# Fitting a nanobody to an HU domain-containing protein

The surface this nanobody covers on its target, an HU domain-containing protein, spans helices, a short strand and a neighbouring loop. Aromatic side chains run across it, with polar and charged groups among them.

The target sequence: MSDKKDLSIYIEAIKARFAMTDDENKATHKLSTKEVADAINELNPSCAASAQDVYDAMFEAGFVFRAPRGTSGLRFKWLLIEK

The starting nanobody: QVQLQESGGGLVQAGGSLRLSCAASERISNLFGMGWFRQGPGKEREFAAAILIEEGFTYYADSVKGRFTISRDNDKNTVYLQMNSLKPDDTAVYYCAAKTPSRTRPLTSLEDYDYWGQGTQVTVSS

Predicted complex (target, then binder):
Amino acid sequence: MSDKKDLSIYIEAIKARFAMTDDENKATHKLSTKEVADAINELNPSCAASAQDVYDAMFEAGFVFRAPRGTSGLRFKWLLIEK
Amino acid sequence: QVQLQESGGGLVQAGGSLRLSCAASERISNLFGMGWFRQGPGKEREFAAAILIEEGFTYYADSVKGRFTISRDNDKNTVYLQMNSLKPDDTAVYYCAAKTPSRTRPLTSLEDYDYWGQGTQVTVSS
Repeated sequence: MSDKKDLSIYIEAIKARFAMTDDENKATHKLSTKEVADAINELNPSCAASAQDVYDAMFEAGFVFRAPRGTSGLRFKWLLIEK
Repeated sequence: QVQLQESGGGLVQAGGSLRLSCAASERISNLFGMGWFRQGPGKEREFAAAILIEEGFTYYADSVKGRFTISRDNDKNTVYLQMNSLKPDDTAVYYCAAKTPSRTRPLTSLEDYDYWGQGTQVTVSS
């Protein structure tokens, strides 16, 4: 058991707007974990969600986290398709 | 292929500290994650600690949380496990493991790792 923050309401909001994909070429958005966390905290500043809390929640929801091909170094991004 | 070499194991009295090192044959910045697993006498190999290399997120088994710290040094291609307040129950062979970036999965399960070291023995006397 860990001290995970419950982000389910925000994950459901993301799923309402975005579908998941494992195809980098189909993704309309490629967001870092920090960018997702910033968006959540902008919606609810008192949430104070950490990047690690967001990573765990996005992964458990089934979103795909990939390093895009052709870039120097690894830059892992969440692959999203806007509905 | 990534080859992993553990070092830093040994004999220590209860309450003592050790630092394990895991040197990788390739740049660890090319890996998704690295972790430490351990296998005590008569037990199954179990998760101890893991780190996502790029993000720096860390994960710990409840049995070691607060006592063990995983860290990485990308310049030295090395991951460390600092083990403090050691107990006899921490006696085990400690294995380093690495996960390539092909698919991301939780780093707490044996099945998620692609490469393994040979192990280093840690023995904690009472």

Numbering runs sequentially along each chain, without an antibody scheme. Every structure and outcome here is computed, and none has been checked by experiment.

At the start, the nanobody's CDR2 loop lies against the target helix bearing Q52, Y55 and D56 and reaches target loop residues R75 and F76. CDR1 touches target F65 and F76, while CDR3 meets those same rings and target F59. Each round mutates the incumbent, the best nanobody so far.

## CDR2 and the helical face, with the CDR3 prolines

Round 1 combines E55K and F57Y, and for binding to the target the pair is predicted to be severely detrimental. In the incumbent, binder F57 nestles against target T33, A51, Q52 and Y55, while binder E55 only grazes target T33, F65 and F76. The variant has no reliable placement on the target, and this round cannot separate the charge reversal from the added hydroxyl.

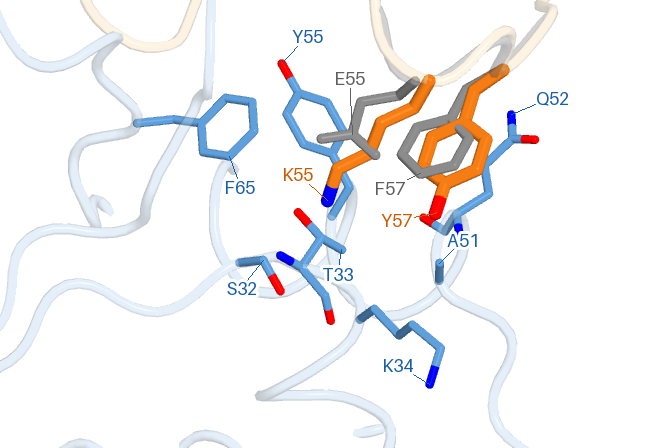
E55K and F57Y laid onto the earlier pose near target T33, Q52, Y55 and F65, with old side chains gray, new ones orange and target residues blue. Throughout, dashed lines are the polar contacts of just the one model drawn; a bond that most other predictions lack is treated as absent in the text.

Round 2 tries F57Y alone, which presumably makes the binder inferior to the incumbent in modelled binding. Tyrosine keeps the ring that rests on the target helices but adds a hydroxyl, which may lack room or a hydrogen-bond partner there. No dependable bound structure emerges to check that idea.

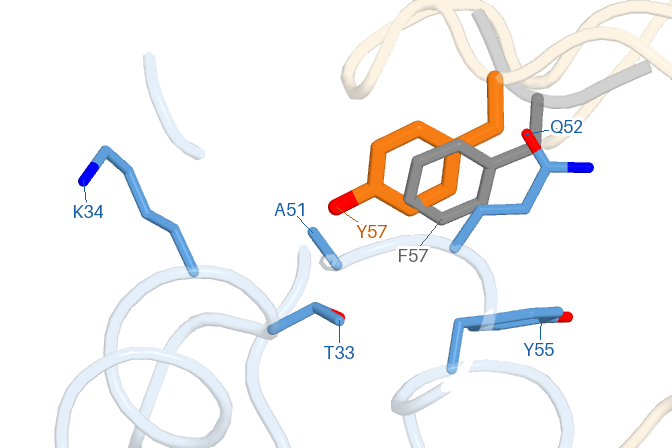
F57Y beside target T33, K34, A51, Q52 and Y55.

Round 3 brings E54M and P106L, and next to the incumbent this variant is predicted to bind worse. Binder E54 lies against target R75 and F76, forming a salt bridge with the arginine and a hydrogen bond to the phenylalanine's backbone. Binder P106 rests on target F59. Methionine cannot keep the salt bridge, but the variant's position is uncertain and either mutation could be responsible.

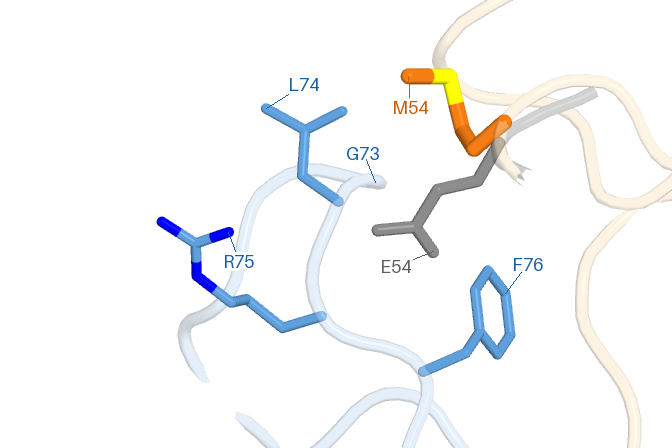
E54M beside target G73, L74, R75 and F76.

Under F57H, in round 4, interaction with the target is expected to be strongly disfavoured. The nanobody loses its well-defined pose. Histidine is smaller and more polar than phenylalanine, so it probably makes a poor cover for target A51 and the ring of target Y55.

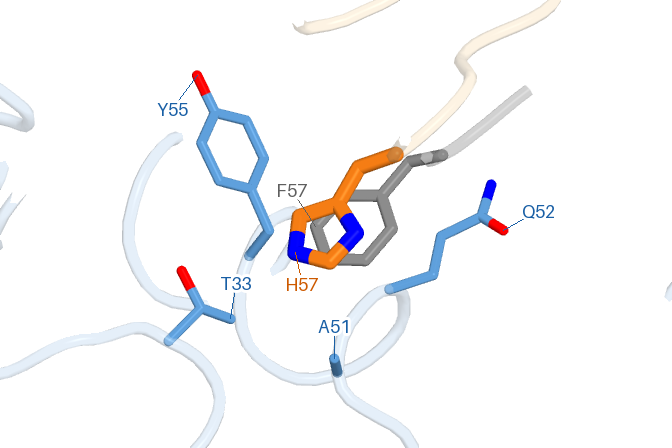
F57H among target T33, A51, Q52 and Y55.

Round 5 is E55V, which basically pushes predicted binding far downward. Binder E55 makes only glancing contact, so its contacts do not explain why no convincing complex forms. The loop may need the charge, or may take badly to a branched, hydrophobic side chain.

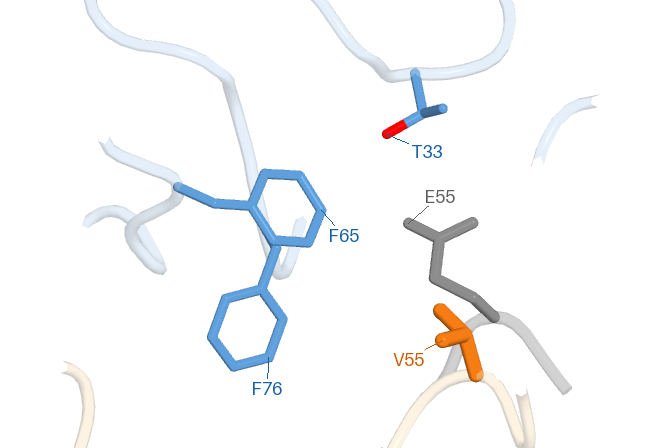
E55V near target T33, F65 and F76.

Round 6 pairs F57Y with P101Y, a combination computed to be highly detrimental to binding. Binder P101 sits against target F76 in the incumbent, whereas the variant cannot be placed with confidence. The loss exceeds that of F57Y alone, suggesting an added cost when a bulky ring replaces the compact, rigid proline.

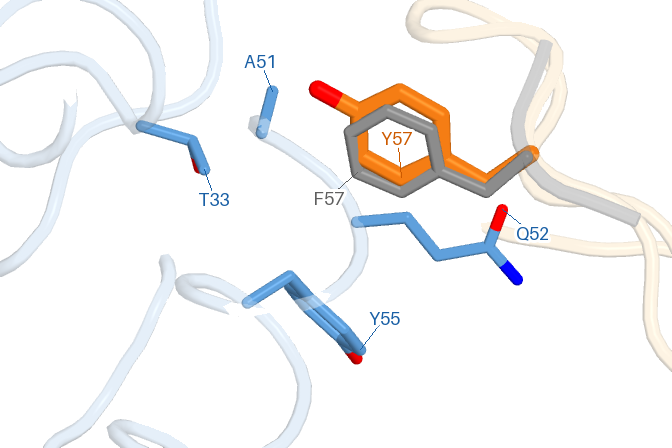
F57Y with target T33, A51, Q52 and Y55.

## CDR1, CDR3 and the acidic end of the helix

Round 7 introduces F32Y and P106R, which are predicted to make the binder superior to the incumbent. Binder Y32 keeps the old ring's contacts with target F65 and F76 and adds a hydrogen bond to target Y55. Binder R106 leans on target F59, as the proline did, and also forms a salt bridge with target E60.

Each mutation preserves packing while adding a polar partner, a plausible source of the gain, though their shares are unknown. Both carry forward into the new incumbent.

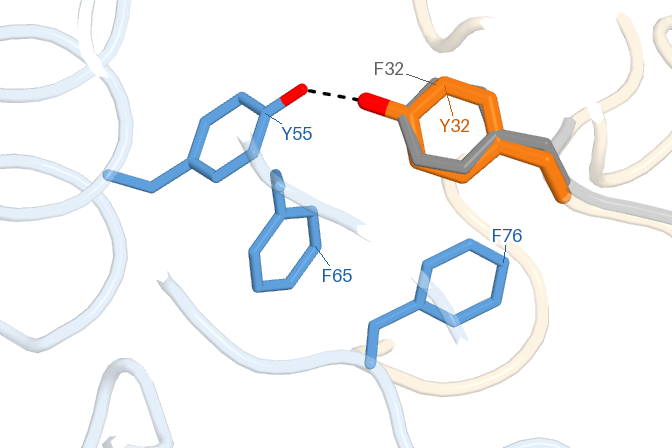
F32Y beside target Y55, F65 and F76.

Round 8 tests E55S with R106K, and in the prediction this variant binds far worse than the incumbent. Binder E55 now rests against target F65, and serine may be too short to do so. Lysine keeps the charge facing target E60 but lacks arginine's broad, flat tip. With no trustworthy pose, neither explanation can be singled out.

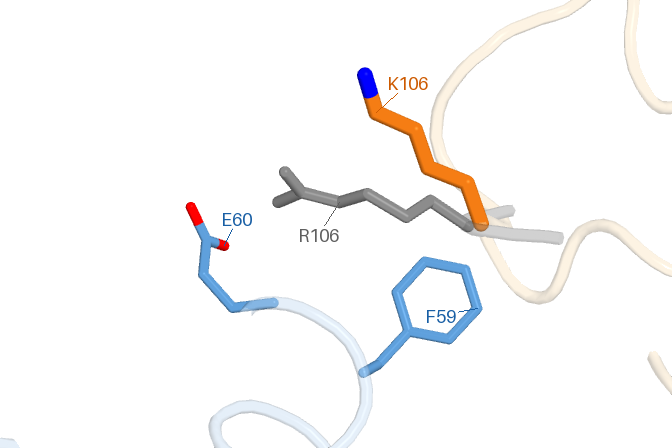
R106K laid onto the earlier pose beside target F59 and E60.

## Between the target's loop and helices

Under round 9's E54Y, modelled interaction with the target is heavily disfavoured. In this incumbent, binder E54 no longer shows its salt bridge, but it still touches target R75 and F76 and hydrogen-bonds to the latter's backbone. Losing that bond may matter, although the bound arrangement is too uncertain to show what tyrosine does instead.

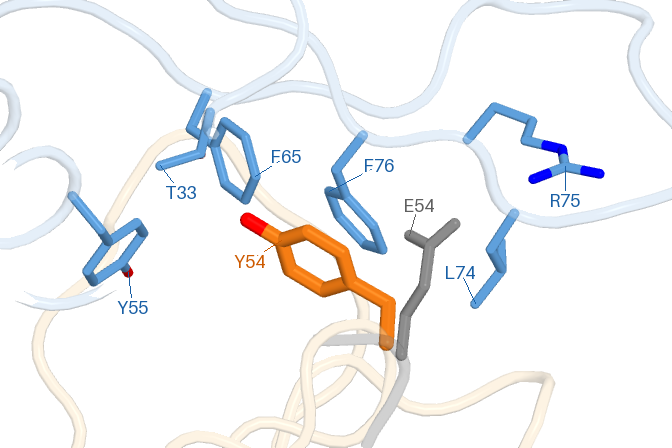
E54Y laid onto the earlier pose near target F65, L74, R75 and F76.

Round 10 combines E55Q and F57H, which push computed binding sharply downward. Glutamine keeps roughly the shape of the glutamate lying on target F65 but removes its charge, and histidine again replaces the ring on the helical face. No clear docking position results. Since F57H was already very costly in the starting design, this says little about glutamine itself.

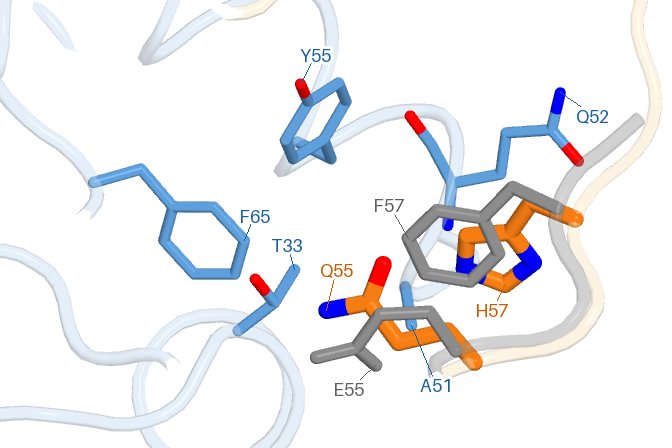
E55Q and F57H laid onto the earlier pose near target T33, A51, Q52, Y55 and F65.

Round 11 joins E54Y to P101F, and for predicted binding the pair is detrimental. Binder Y54 gives up the backbone hydrogen bond and spreads across target L74, R75 and F76. Binder F101 finds no lasting contact, where proline touched target L74 and F76.

Elsewhere, binder E55 gains a hydrogen bond to target T33 as binder F57 loses touch with that residue. Binder T104 loses its hydrogen bond to the target F65 backbone and its contact with target F76. A loosened CDR3 may explain the setback, yet it is milder than with E54Y alone, so P101F cannot simply take the blame.

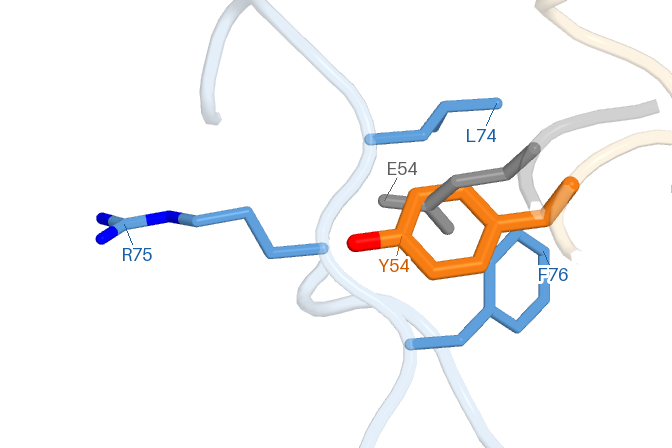
E54Y beside target L74, R75 and F76.

## The strand edge and the helical face

Round 12 installs T104P and R106P, which are expected to leave the binder inferior to the incumbent. Proline has neither a hydroxyl nor a backbone NH, so it is ill equipped to keep binder T104's hydrogen bond to the target strand at F65. Restoring proline at binder position 106 also removes the charge paired with target E60. Either loss could contribute, and the variant has no settled pose.

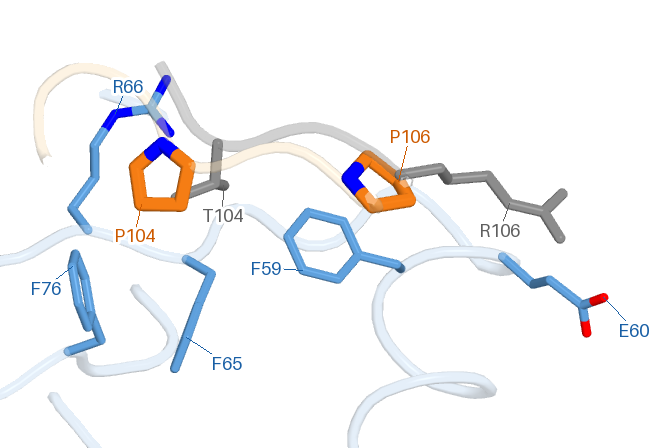
T104P and R106P near target F59, E60, F65, R66 and F76.

Round 13 tries F57L, and next to the incumbent it is predicted to bind much worse. Leucine is hydrophobic but lacks the flat ring that covers target T33, A51, Q52 and Y55, and no reliable complex appears. Together with the tyrosine and histidine results, this suggests a site that wants both the shape and the nonpolar character of phenylalanine.

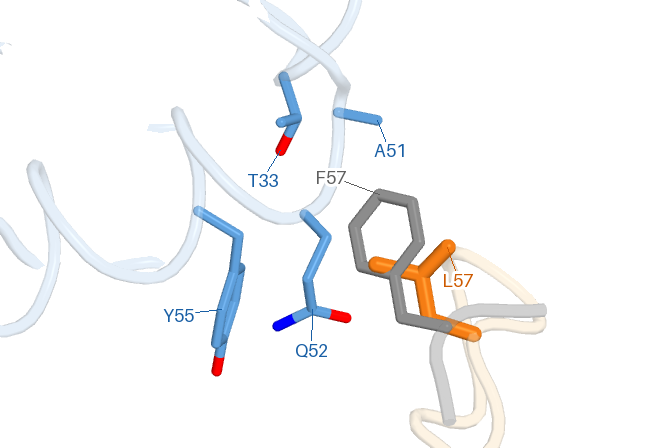
F57L among target T33, A51, Q52 and Y55.

## The target loop and the charges of CDR3

Under E54Y and K99E, in round 14, interaction with the target is predicted to be strongly favoured. Binder Y54 again trades the backbone hydrogen bond for broad contact with target L74, R75 and F76, and binder E55 gains its hydrogen bond to target T33. Some packing disappears: binder F57 against target T33, binder Y59 against target Q52, and binder T104 against target F76.

Binder position 99 has no stable target contact as either lysine or glutamate. Yet E54Y alone fared very badly on this same incumbent, so K99E makes the difference when Y54 is present. The contacts do not explain how. The charge reversal may alter the shape or electrostatics of CDR3, and its effect without Y54 is untested. Both mutations carry forward.

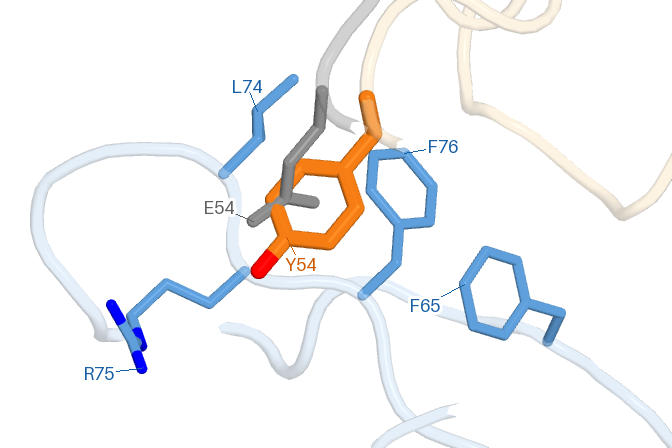
E54Y with target F65, L74, R75 and F76.

Round 15 is S102D, which basically moves predicted binding upward. Serine and aspartate alike only brush target R66, so no new bond accounts for the gain. A longer-range attraction between the added negative charge and that arginine is a reasonable guess. S102D joins the incumbent.

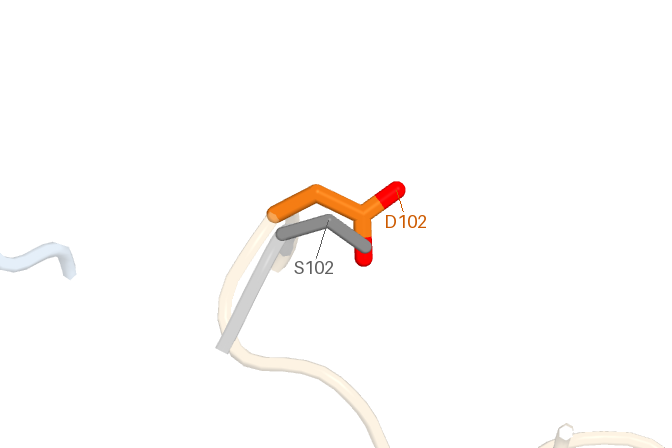
S102D, with no target residue close enough to be drawn.

## The helix around target D56

Round 16 applies Y59R and R105V, which are computed to be strongly detrimental to binding. Binder Y59 rests on target D56 and hydrogen-bonds to it. The replacing arginine forms salt bridges with target D56 and E60 and lies against target Y55 and F59. Binder R105 only skims those rings, and V105 skims target F65 instead.

The whole nanobody also shifts. Binder L52 now meets target F65, binder Y54 meets target G73, and binder E55 hydrogen-bonds to the target F76 backbone. However, binder Y32 loses its hydrogen bond to target Y55 and its contact with target F65, and binder Y54 leaves target F76. The new salt bridges apparently do not repay that disruption, though neither mutation is tested alone. The incumbent stays.

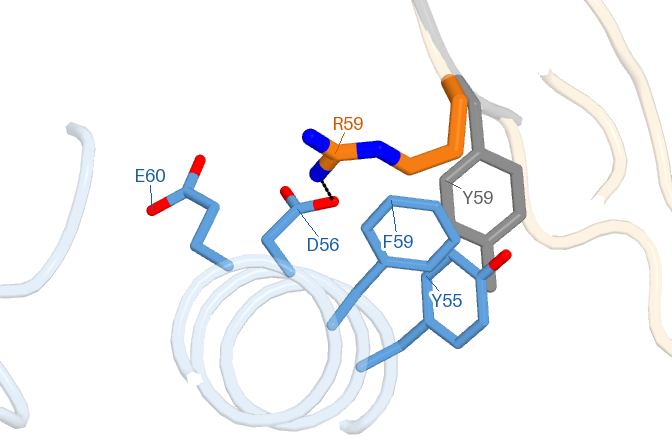
Y59R near target Y55, D56, F59 and E60, with the old binder laid onto the new pose.

## The whole interface

The best design comes from round 15 and carries F32Y, E54Y, K99E, S102D and P106R. It is predicted to bind far better than the starting nanobody, with a confidently modelled interface.

Its sequence: QVQLQESGGGLVQAGGSLRLSCAASERISNLYGMGWFRQGPGKEREFAAAILIYEGFTYYADSVKGRFTISRDNDKNTVYLQMNSLKPDDTAVYYCAAETPDRTRRLTSLEDYDYWGQGTQVTVSS

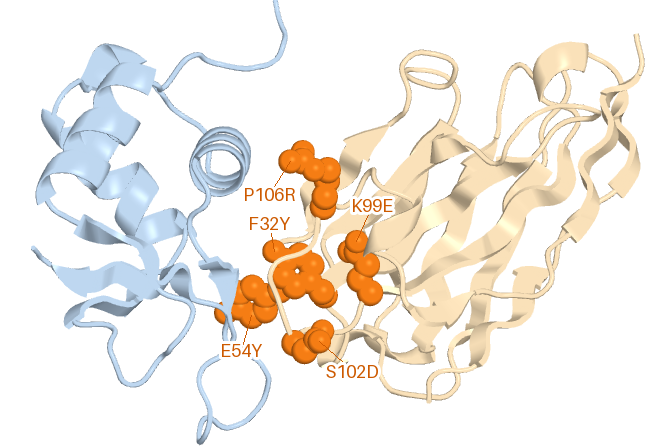
The final complex, with the target pale blue, the binder pale orange and side chains that differ from the start as orange spheres.

The predictions favor a binder that covers this target's aromatic side chains and pairs with the polar groups beside them. On the helical face, that means phenylalanine at binder position 57, supported by binder L52 against target Y55 and by hydrogen bonds from the binder T58 backbone to target Q52 and from binder Y59 to target D56. Binder Y32 and R106, favored as a pair, each combine packing with a polar link, to target Y55 and E60 respectively.

Along the target loop and strand, the preferred design keeps a compact P101 and a hydrogen-bonding T104, and it benefits from tyrosine at 54 only in the company of E99. Acidic side chains are also favored at binder positions 55 and 102, even where direct contact is light.

The predictions argue against tyrosine, histidine or leucine at binder position 57, against replacing binder E55, and against prolines together at binder positions 104 and 106. They also discourage gaining salt bridges at the price of pulling binder Y32 and Y54 away from the target's aromatic rings.